# Edits to a minibinder against a putative ATP-dependent zinc protease domain-containing protein

Target sequence: MRRKKKTVGLIERVEVIGKKVVSANAKFDTGASGNSIDTTLAAKAQLGPIVSVVKIKQANLKEPKRRPVVDVTFRIKGKKYKTRANIEDRSHMSYPVLIGRELIRNNFVVDVAKTGRRKKAKKC

Starting binder sequence: QKTIKKLRKLGKRITEQDYKKLKVLFDKIVPKIKSSKKPVSPKKLKLITKLFDIFDLLEDYVKKGENGSELVEEFLKLIEEIEEILKE

A model of the two together, with the target as the first chain:
Amino acid sequence: MRRKKKTVGLIERVEVIGKKVVSANAKFDTGASGNSIDTTLAAKAQLGPIVSVVKIKQANLKEPKRRPVVDVTFRIKGKKYKTRANIEDRSHMSYPVLIGRELIRNNFVVDVAKTGRRKKAKKC
Amino acid sequence: QKTIKKLRKLGKRITEQDYKKLKVLFDKIVPKIKSSKKPVSPKKLKLITKLFDIFDLLEDYVKKGENGSELVEEFLKLIEEIEEILKE
């Protein structure tokens, strides 16, 4: 029963659910272990409390950065998913939400040929 | 107590002993942030993220022997603001 996975494209419209609900485009990235949410978007959705702090080392940076972690609920294709995300400045990135393997592994199959918006289905 | 006022007198250069005092302040506030049960307001989230960024820069400045007096002042202001918000 829990083995039924939904298919998603590389980019999908999602809802970020905190005290407020914010709609945003999300990149589904099988190369990322965890989820990330842009700082401004996280503030708009009023996410929190902060439950952890992680230090993330990136290959192109000499200095790792400390990032807060929050619990978050995503609505994706009509279903809610409770998970965690780190908060980072993604203002220079194409997409303010990144969904990583933590959520993909048990819930989604990523179809790289799928562009997301050509489906007839309506979103909530 | 009045430790924050003493640190504001650090002038232009940060010694290893001064850095250790700043690190004590940082290490004390992180658990308080994590123990807060309230949702994070937009203001609180921005302040906490900025505190983390400033402390990362402060560590880098100390390693390189750079003059960090303005960075220390900003760090201390953020500590005070966050402490106040956590009371609410």
């Amino acid at each position: 029963m829990r083995r039924k996975k939904k298919t998603v494209g590389l980019i999908e419209r999602v809802e970020v659910i905190g005290k407020k609900v914010v709609s945003a485009n999300a990149k589904f990235d099988t190369g990322a272990s965890g989820n990330s949410i842009d700082t401004t978007l996280a503030a708009k959705a009023q996410l929190g409390p902060i439950v952890s702090v992680v230090k993330i080392k990136q290959a192109n940076l000499k200095e790792p950065k400390r990032r807060p972690v929050v619990d978050v609920t995503f609505r994706i294709k009509g279903k809610k998913y409770k998970t965690r995300a780190n908060i980072e400045d993604r203002s220079h990135m194409s997409y303010p939400v990144l969904i990583g393997r933590e959520l993909i592994r048990n819930n989604f199959v990523v179809d790289v040929a799928k562009t997301g918006r050509r489906k007839k289905a309506k979103k909530c | 107590q009045k430790t924050i006022k003493k640190l504001r007198k650090l002038g232009k250069r940060i010694t290893e002993q001064d850095y250790k005092k700043l690190k004590v302040l940082f290490d004390k506030i992180v658990p308080k942030i994590k123990s807060s049960k309230k949702p994070v307001s937009p203001k609180k989230l921005k302040l906490i993220t900025k505190l983390f960024d400033i402390f990362d820069l402060l560590e880098d400045y100390v390693k390189k022997g750079e003059n960090g007096s303005e960075l220390v002042e900003e760090f201390l202001k953020l500590i005070e603001e966050i402490e106040e918000i956590l009371k609410e």

All complexes were modelled, and the binding outcomes drawn from them are predictions, not measurements.

## Design 1

Changing binder phenylalanine 52 to valine left the predicted stability of the starting complex about the same, and the edit was not kept. From helix 3, Phe52 lay against target Val53, Arg66, Arg67 and Pro68. The smaller valine reached only Val53 and Arg66, but binder Val30 also met target Val53, perhaps offsetting the loss.

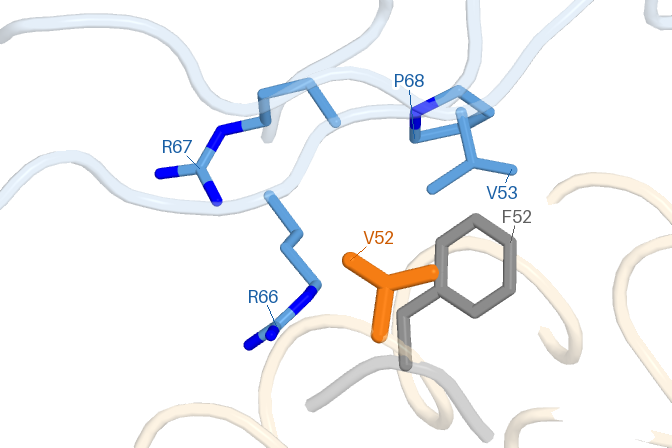
Phenylalanine 52 (gray) to valine (orange), with target Val53, Arg66, Arg67 and Pro68 in blue. Only one of the repeated predictions is pictured each time, with dashes for its possible hydrogen bonds; the discussion ignores those that don't recur across predictions.

## Design 2

Changing binder phenylalanine 52 to glutamate was predicted to destabilize the complex and was discarded. The binder could not be placed reliably, leaving its new contacts unknown. Since valine was tolerated, the likely problem was putting a charge on a nonpolar surface, more than losing the ring.

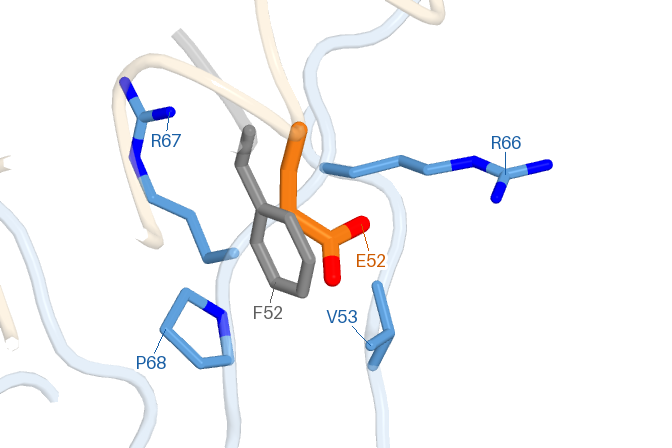
Phenylalanine 52 to glutamate, with target Val53, Arg66, Arg67 and Pro68.

## Design 3

Editing binder leucine 57 to lysine made little predicted difference. Neither side chain held a consistent contact with the target from this helix 3 position, and the starting sequence remained the best design so far.

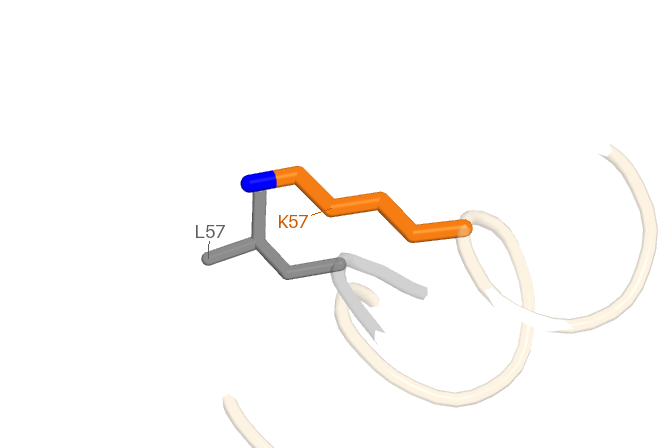
Leucine 57 to lysine, with no target residue near enough to draw.

## Design 4

The edit of binder leucine 45 to glutamate was predicted to destabilize the complex, so leucine stayed. In helix 3, Leu45 had rested on target Ala42, Ala43 and Ile87. The variant gave no dependable binding arrangement, plausibly because this hydrophobic patch cannot compensate a carboxylate for the water it loses.

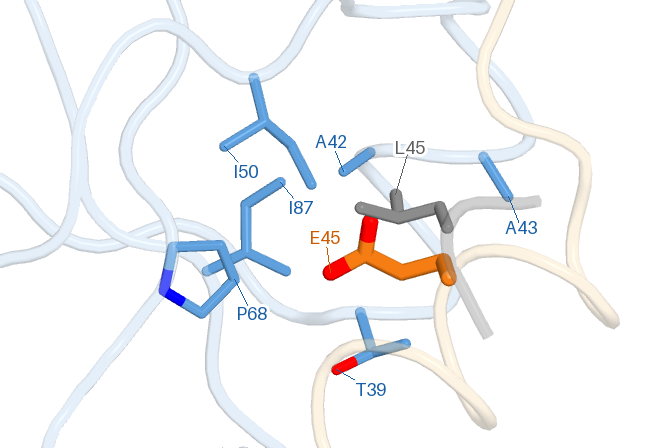
Leucine 45 to glutamate, with target residues including Ala42, Ala43 and Ile87.

## Design 5

Changing binder valine 40 to proline was predicted to stabilize the complex, and this became the best design so far. The loop residue still touched target Ile50, but its backbone hydrogen bond with target Leu47 disappeared. The contacts do not explain the gain; proline may have stiffened the loop in a shape suited to binding.

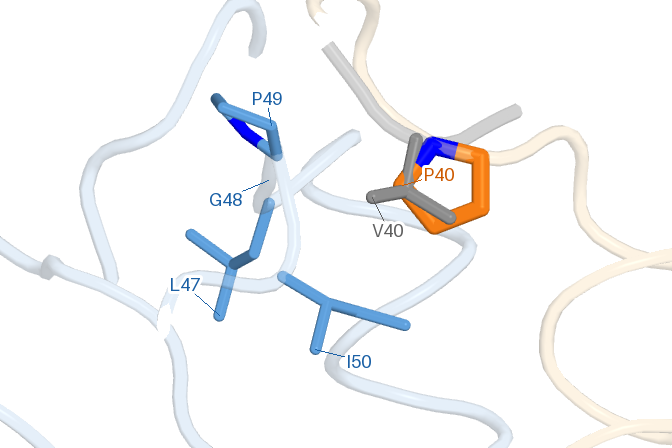
Valine 40 to proline, with target Leu47, Gly48, Pro49 and Ile50.

## Design 6

Predicted stability held steady on changing binder phenylalanine 55 to methionine, and the edit was dropped. The ring, in helix 3, had leaned on target Arg66, which methionine only grazed. Elsewhere, binder Leu45 gained a contact with target Thr39.

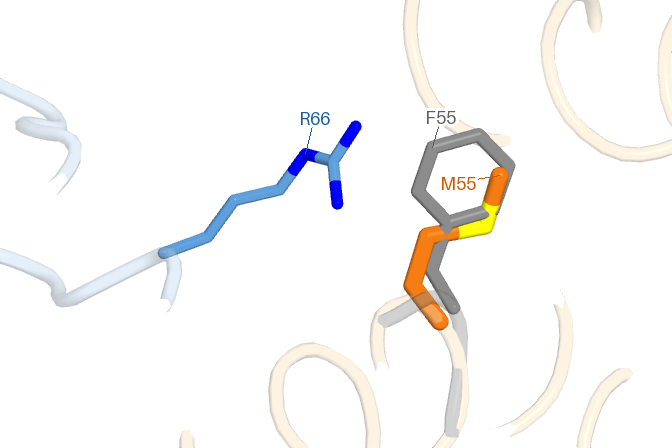
Phenylalanine 55 to methionine, with target Arg66.

## Design 7

Editing binder proline 39 to glutamine was predicted to destabilize the complex, and proline was retained. Glutamine preserved the loop's contacts with target Lys19 and Gly48 and added a hydrogen bond to the Gly48 backbone, while binder Lys46 reached target Thr39. These additions do not account for the result, which may reflect a more flexible loop.

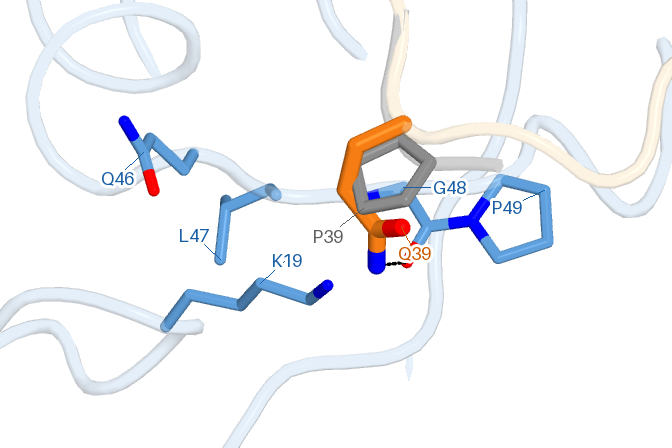
Proline 39 to glutamine, with target residues including Lys19 and Gly48.

## Design 8

Changing binder threonine 49 to leucine was predicted to stabilize the complex greatly, and the edit was carried forward with Pro40. From helix 3, threonine had touched only target Pro68, whereas leucine spanned target Thr39, Pro68 and Glu88. The larger hydrophobic side chain probably buried more surface, outweighing the lost contact between binder Leu45 and target Ala42.

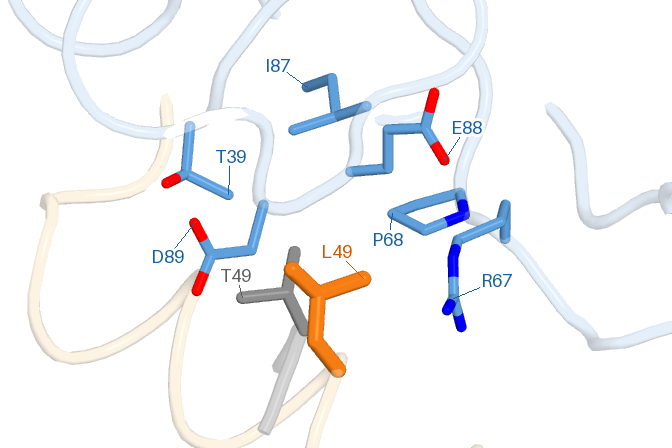
Threonine 49 to leucine, with target residues including Thr39, Pro68 and Glu88.

## Design 9

The edit of binder aspartate 60 to valine was predicted to be neutral and was not adopted. Asp60, in helix 3, had no persistent partner, while valine lay against target Glu63. Binder Leu45 also met target Thr39, and binder Glu59 formed a salt bridge with target Lys55. Losing the salt bridge from binder Lys63 to target Glu63 may have cancelled these gains.

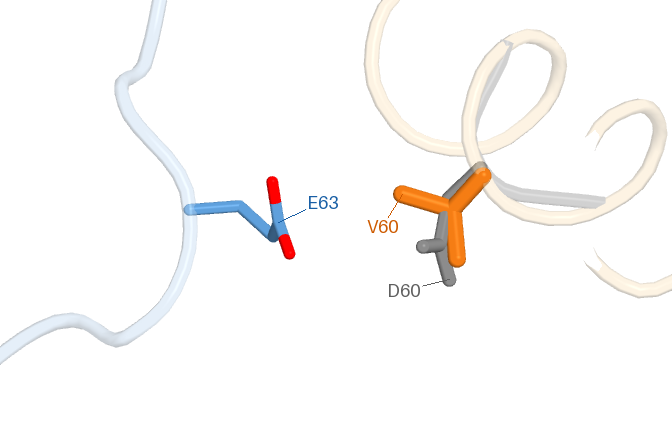
Aspartate 60 to valine, with target Glu63.

## Design 10

Two binder edits, lysine 34 to leucine and proline 42 to glutamate, were together predicted to stabilize the complex, and both joined the best design so far. In helix 2, Lys34 had reached only target Ser52; leucine also covered the hydrophobic Ile50 and Val51 beside it. In helix 3, Glu42 kept proline's contact with target Ala43 and added packing and a hydrogen bond with target Thr40. Binder Pro39 also gained contacts with target Leu47 and Gly48. Either edit, or both, could have supplied the benefit.

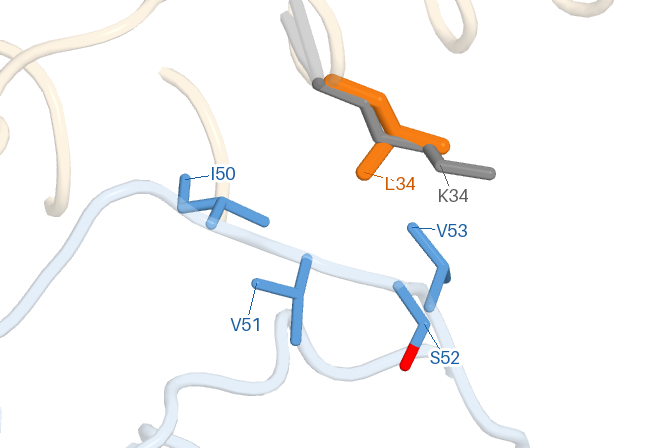
Lysine 34 to leucine, with target Ile50, Val51, Ser52 and Val53.

## Design 11

Changing binder phenylalanine 55 to methionine and asparagine 67 to aspartate had no clear effect on predicted stability, so neither edit was kept. Methionine again gave up most of the contact with target Arg66, while binder Leu45 met target Thr39. Binder position 67, in a loop, had no lasting target contact before or after.

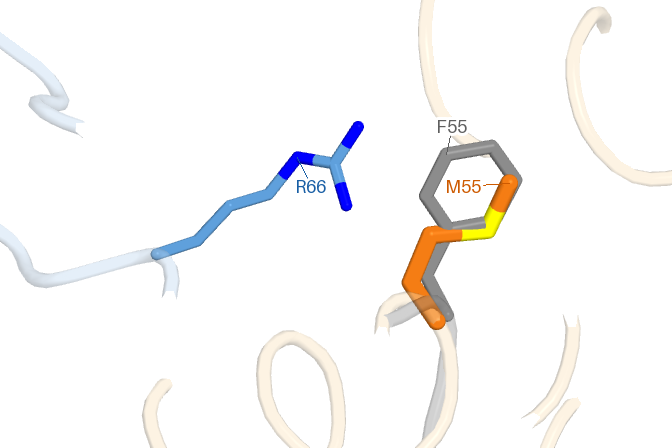
Phenylalanine 55 to methionine, beside target Arg66.

## Design 12

On its own, binder phenylalanine 55 to methionine was predicted neither to stabilize nor to destabilize the complex, and Phe55 stayed. Methionine merely brushed target Arg66, this time with no contact gained elsewhere, suggesting that the ring's packing contributed little.

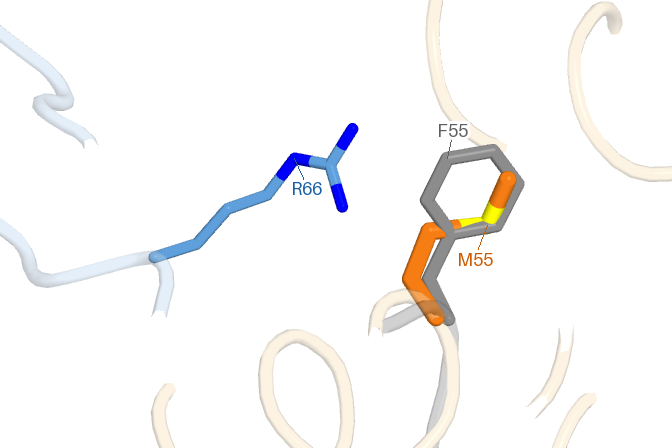
Phenylalanine 55 to methionine, shown with target Arg66.

## Design 13

With binder aspartate 60 changed to valine, predicted stability roughly matched that of the best design so far, which was retained. Valine turned a marginal contact with target Glu63 into closer packing, but a nonpolar group probably gains little beside this charged residue.

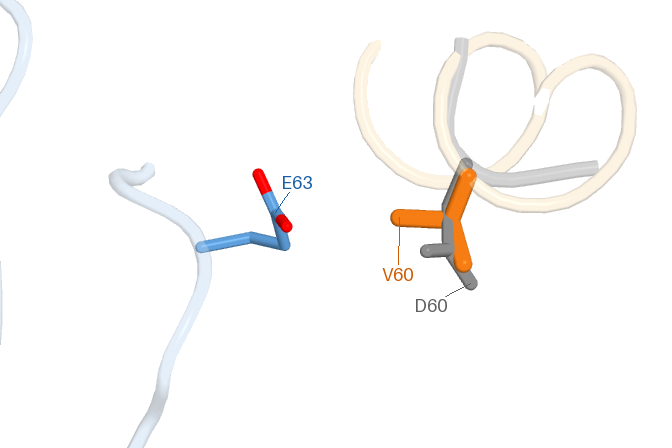
Aspartate 60 to valine, beside target Glu63.

## Design 14

Editing binder leucine 34 to methionine and proline 39 to tyrosine was predicted to destabilize the complex severely, and both edits were rejected. The binder sat differently on the target. Its residue 34 moved from target Ile50, Val51 and Ser52 to Thr39, Ala43 and Ile87. Binder Tyr39 found no regular partner, whereas proline had touched target Lys19, Gln46, Leu47 and Gly48. Losing the proline is a plausible cause given design 7, but the two effects cannot be separated.

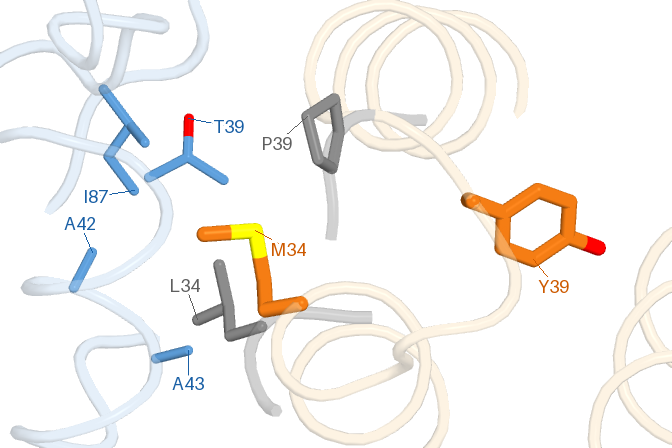
Leucine 34 to methionine and proline 39 to tyrosine, with the old binder overlaid on the new pose beside target Thr39, Ala42, Ala43 and Ile87.

## Design 15

Changing binder lysine 21 to isoleucine left the complex about as stable in the prediction and was not carried forward. Neither residue engaged the target steadily from helix 2. Binder Pro39 lost its contact with target Leu47 at no evident cost.

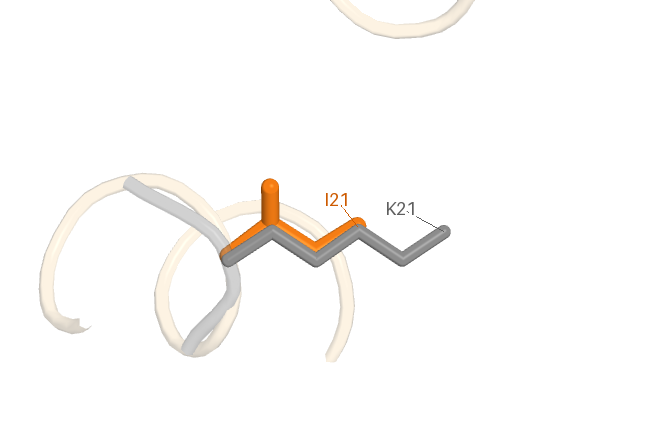
Lysine 21 to isoleucine, with no target residue close enough to show.

## Design 16

The paired binder edits lysine 38 to arginine and phenylalanine 55 to methionine were predicted to be neutral and were set aside. Both basic side chains only skimmed target Pro49 from the loop, and methionine again loosened the contact with target Arg66.

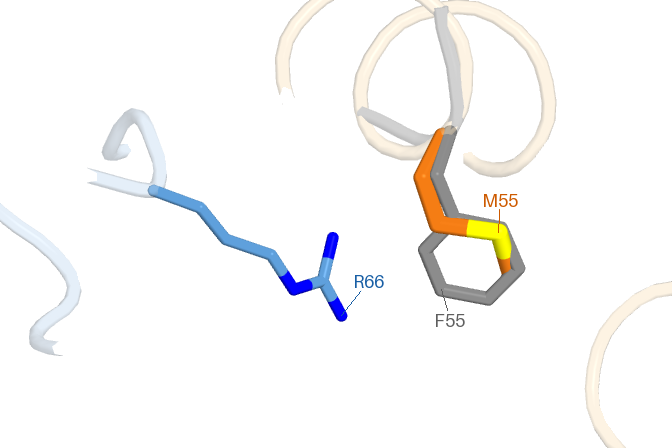
Phenylalanine 55 to methionine, next to target Arg66.

## Design 17

Editing binder glutamate 59 to glutamine left predicted stability essentially unchanged, and glutamate remained. The salt bridge from helix 3 to target Arg66 vanished without replacement. It may have been dispensable because binder Asp56 also paired with that arginine.

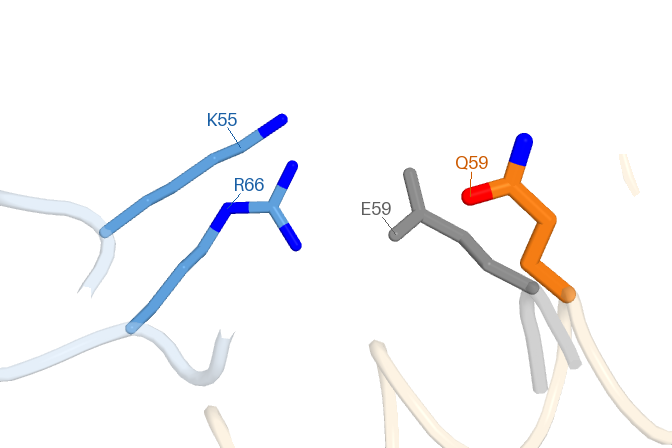
Glutamate 59 to glutamine, with target Lys55 and Arg66.

## The final design and what the target favors

Design 10 was the best overall. Its accumulated edits (lysine 34 to leucine, valine 40 to proline, proline 42 to glutamate and threonine 49 to leucine) were predicted to stabilize the complex greatly relative to the start, and its interface was modelled with confidence.

Final binder sequence: QKTIKKLRKLGKRITEQDYKKLKVLFDKIVPKILSSKKPPSEKKLKLILKLFDIFDLLEDYVKKGENGSELVEEFLKLIEEIEEILKE

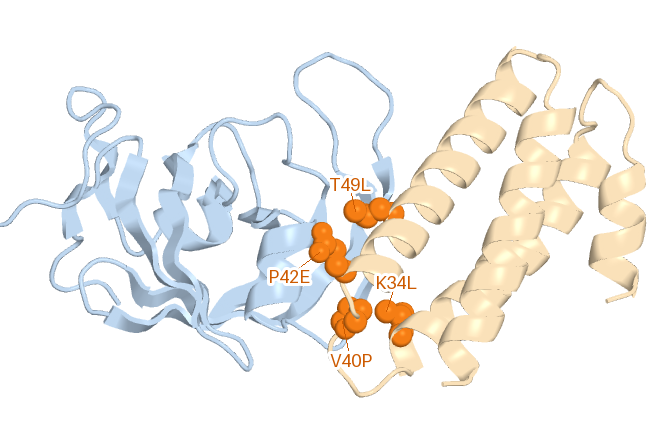
The whole final complex, with the target pale blue, the binder pale orange and side chains that differ from the start as orange spheres.

The predictions favor a hydrophobic face on binder helix 3: Leu45 against target Ile87, Leu49 across target Thr39, Pro68 and Glu88, and phenylalanine or valine at position 52 against target Val53 and Arg66. They also favor prolines at binder loop positions 39 and 40 and, as a pair, binder Leu34 over target Ile50 to Ser52 with binder Glu42 hydrogen-bonded to target Thr40.

Binder Asp53 and Asp56 formed salt bridges with target Arg67 and Arg66, respectively, and binder Phe26 lay against that same Arg66, but their importance was not tested. The edits at binder positions 21, 38, 55, 57, 59, 60 and 67 made little predicted difference. The predictions argue against glutamate at binder position 45 or 52, and against replacing binder Pro39, even in exchange for a hydrogen bond.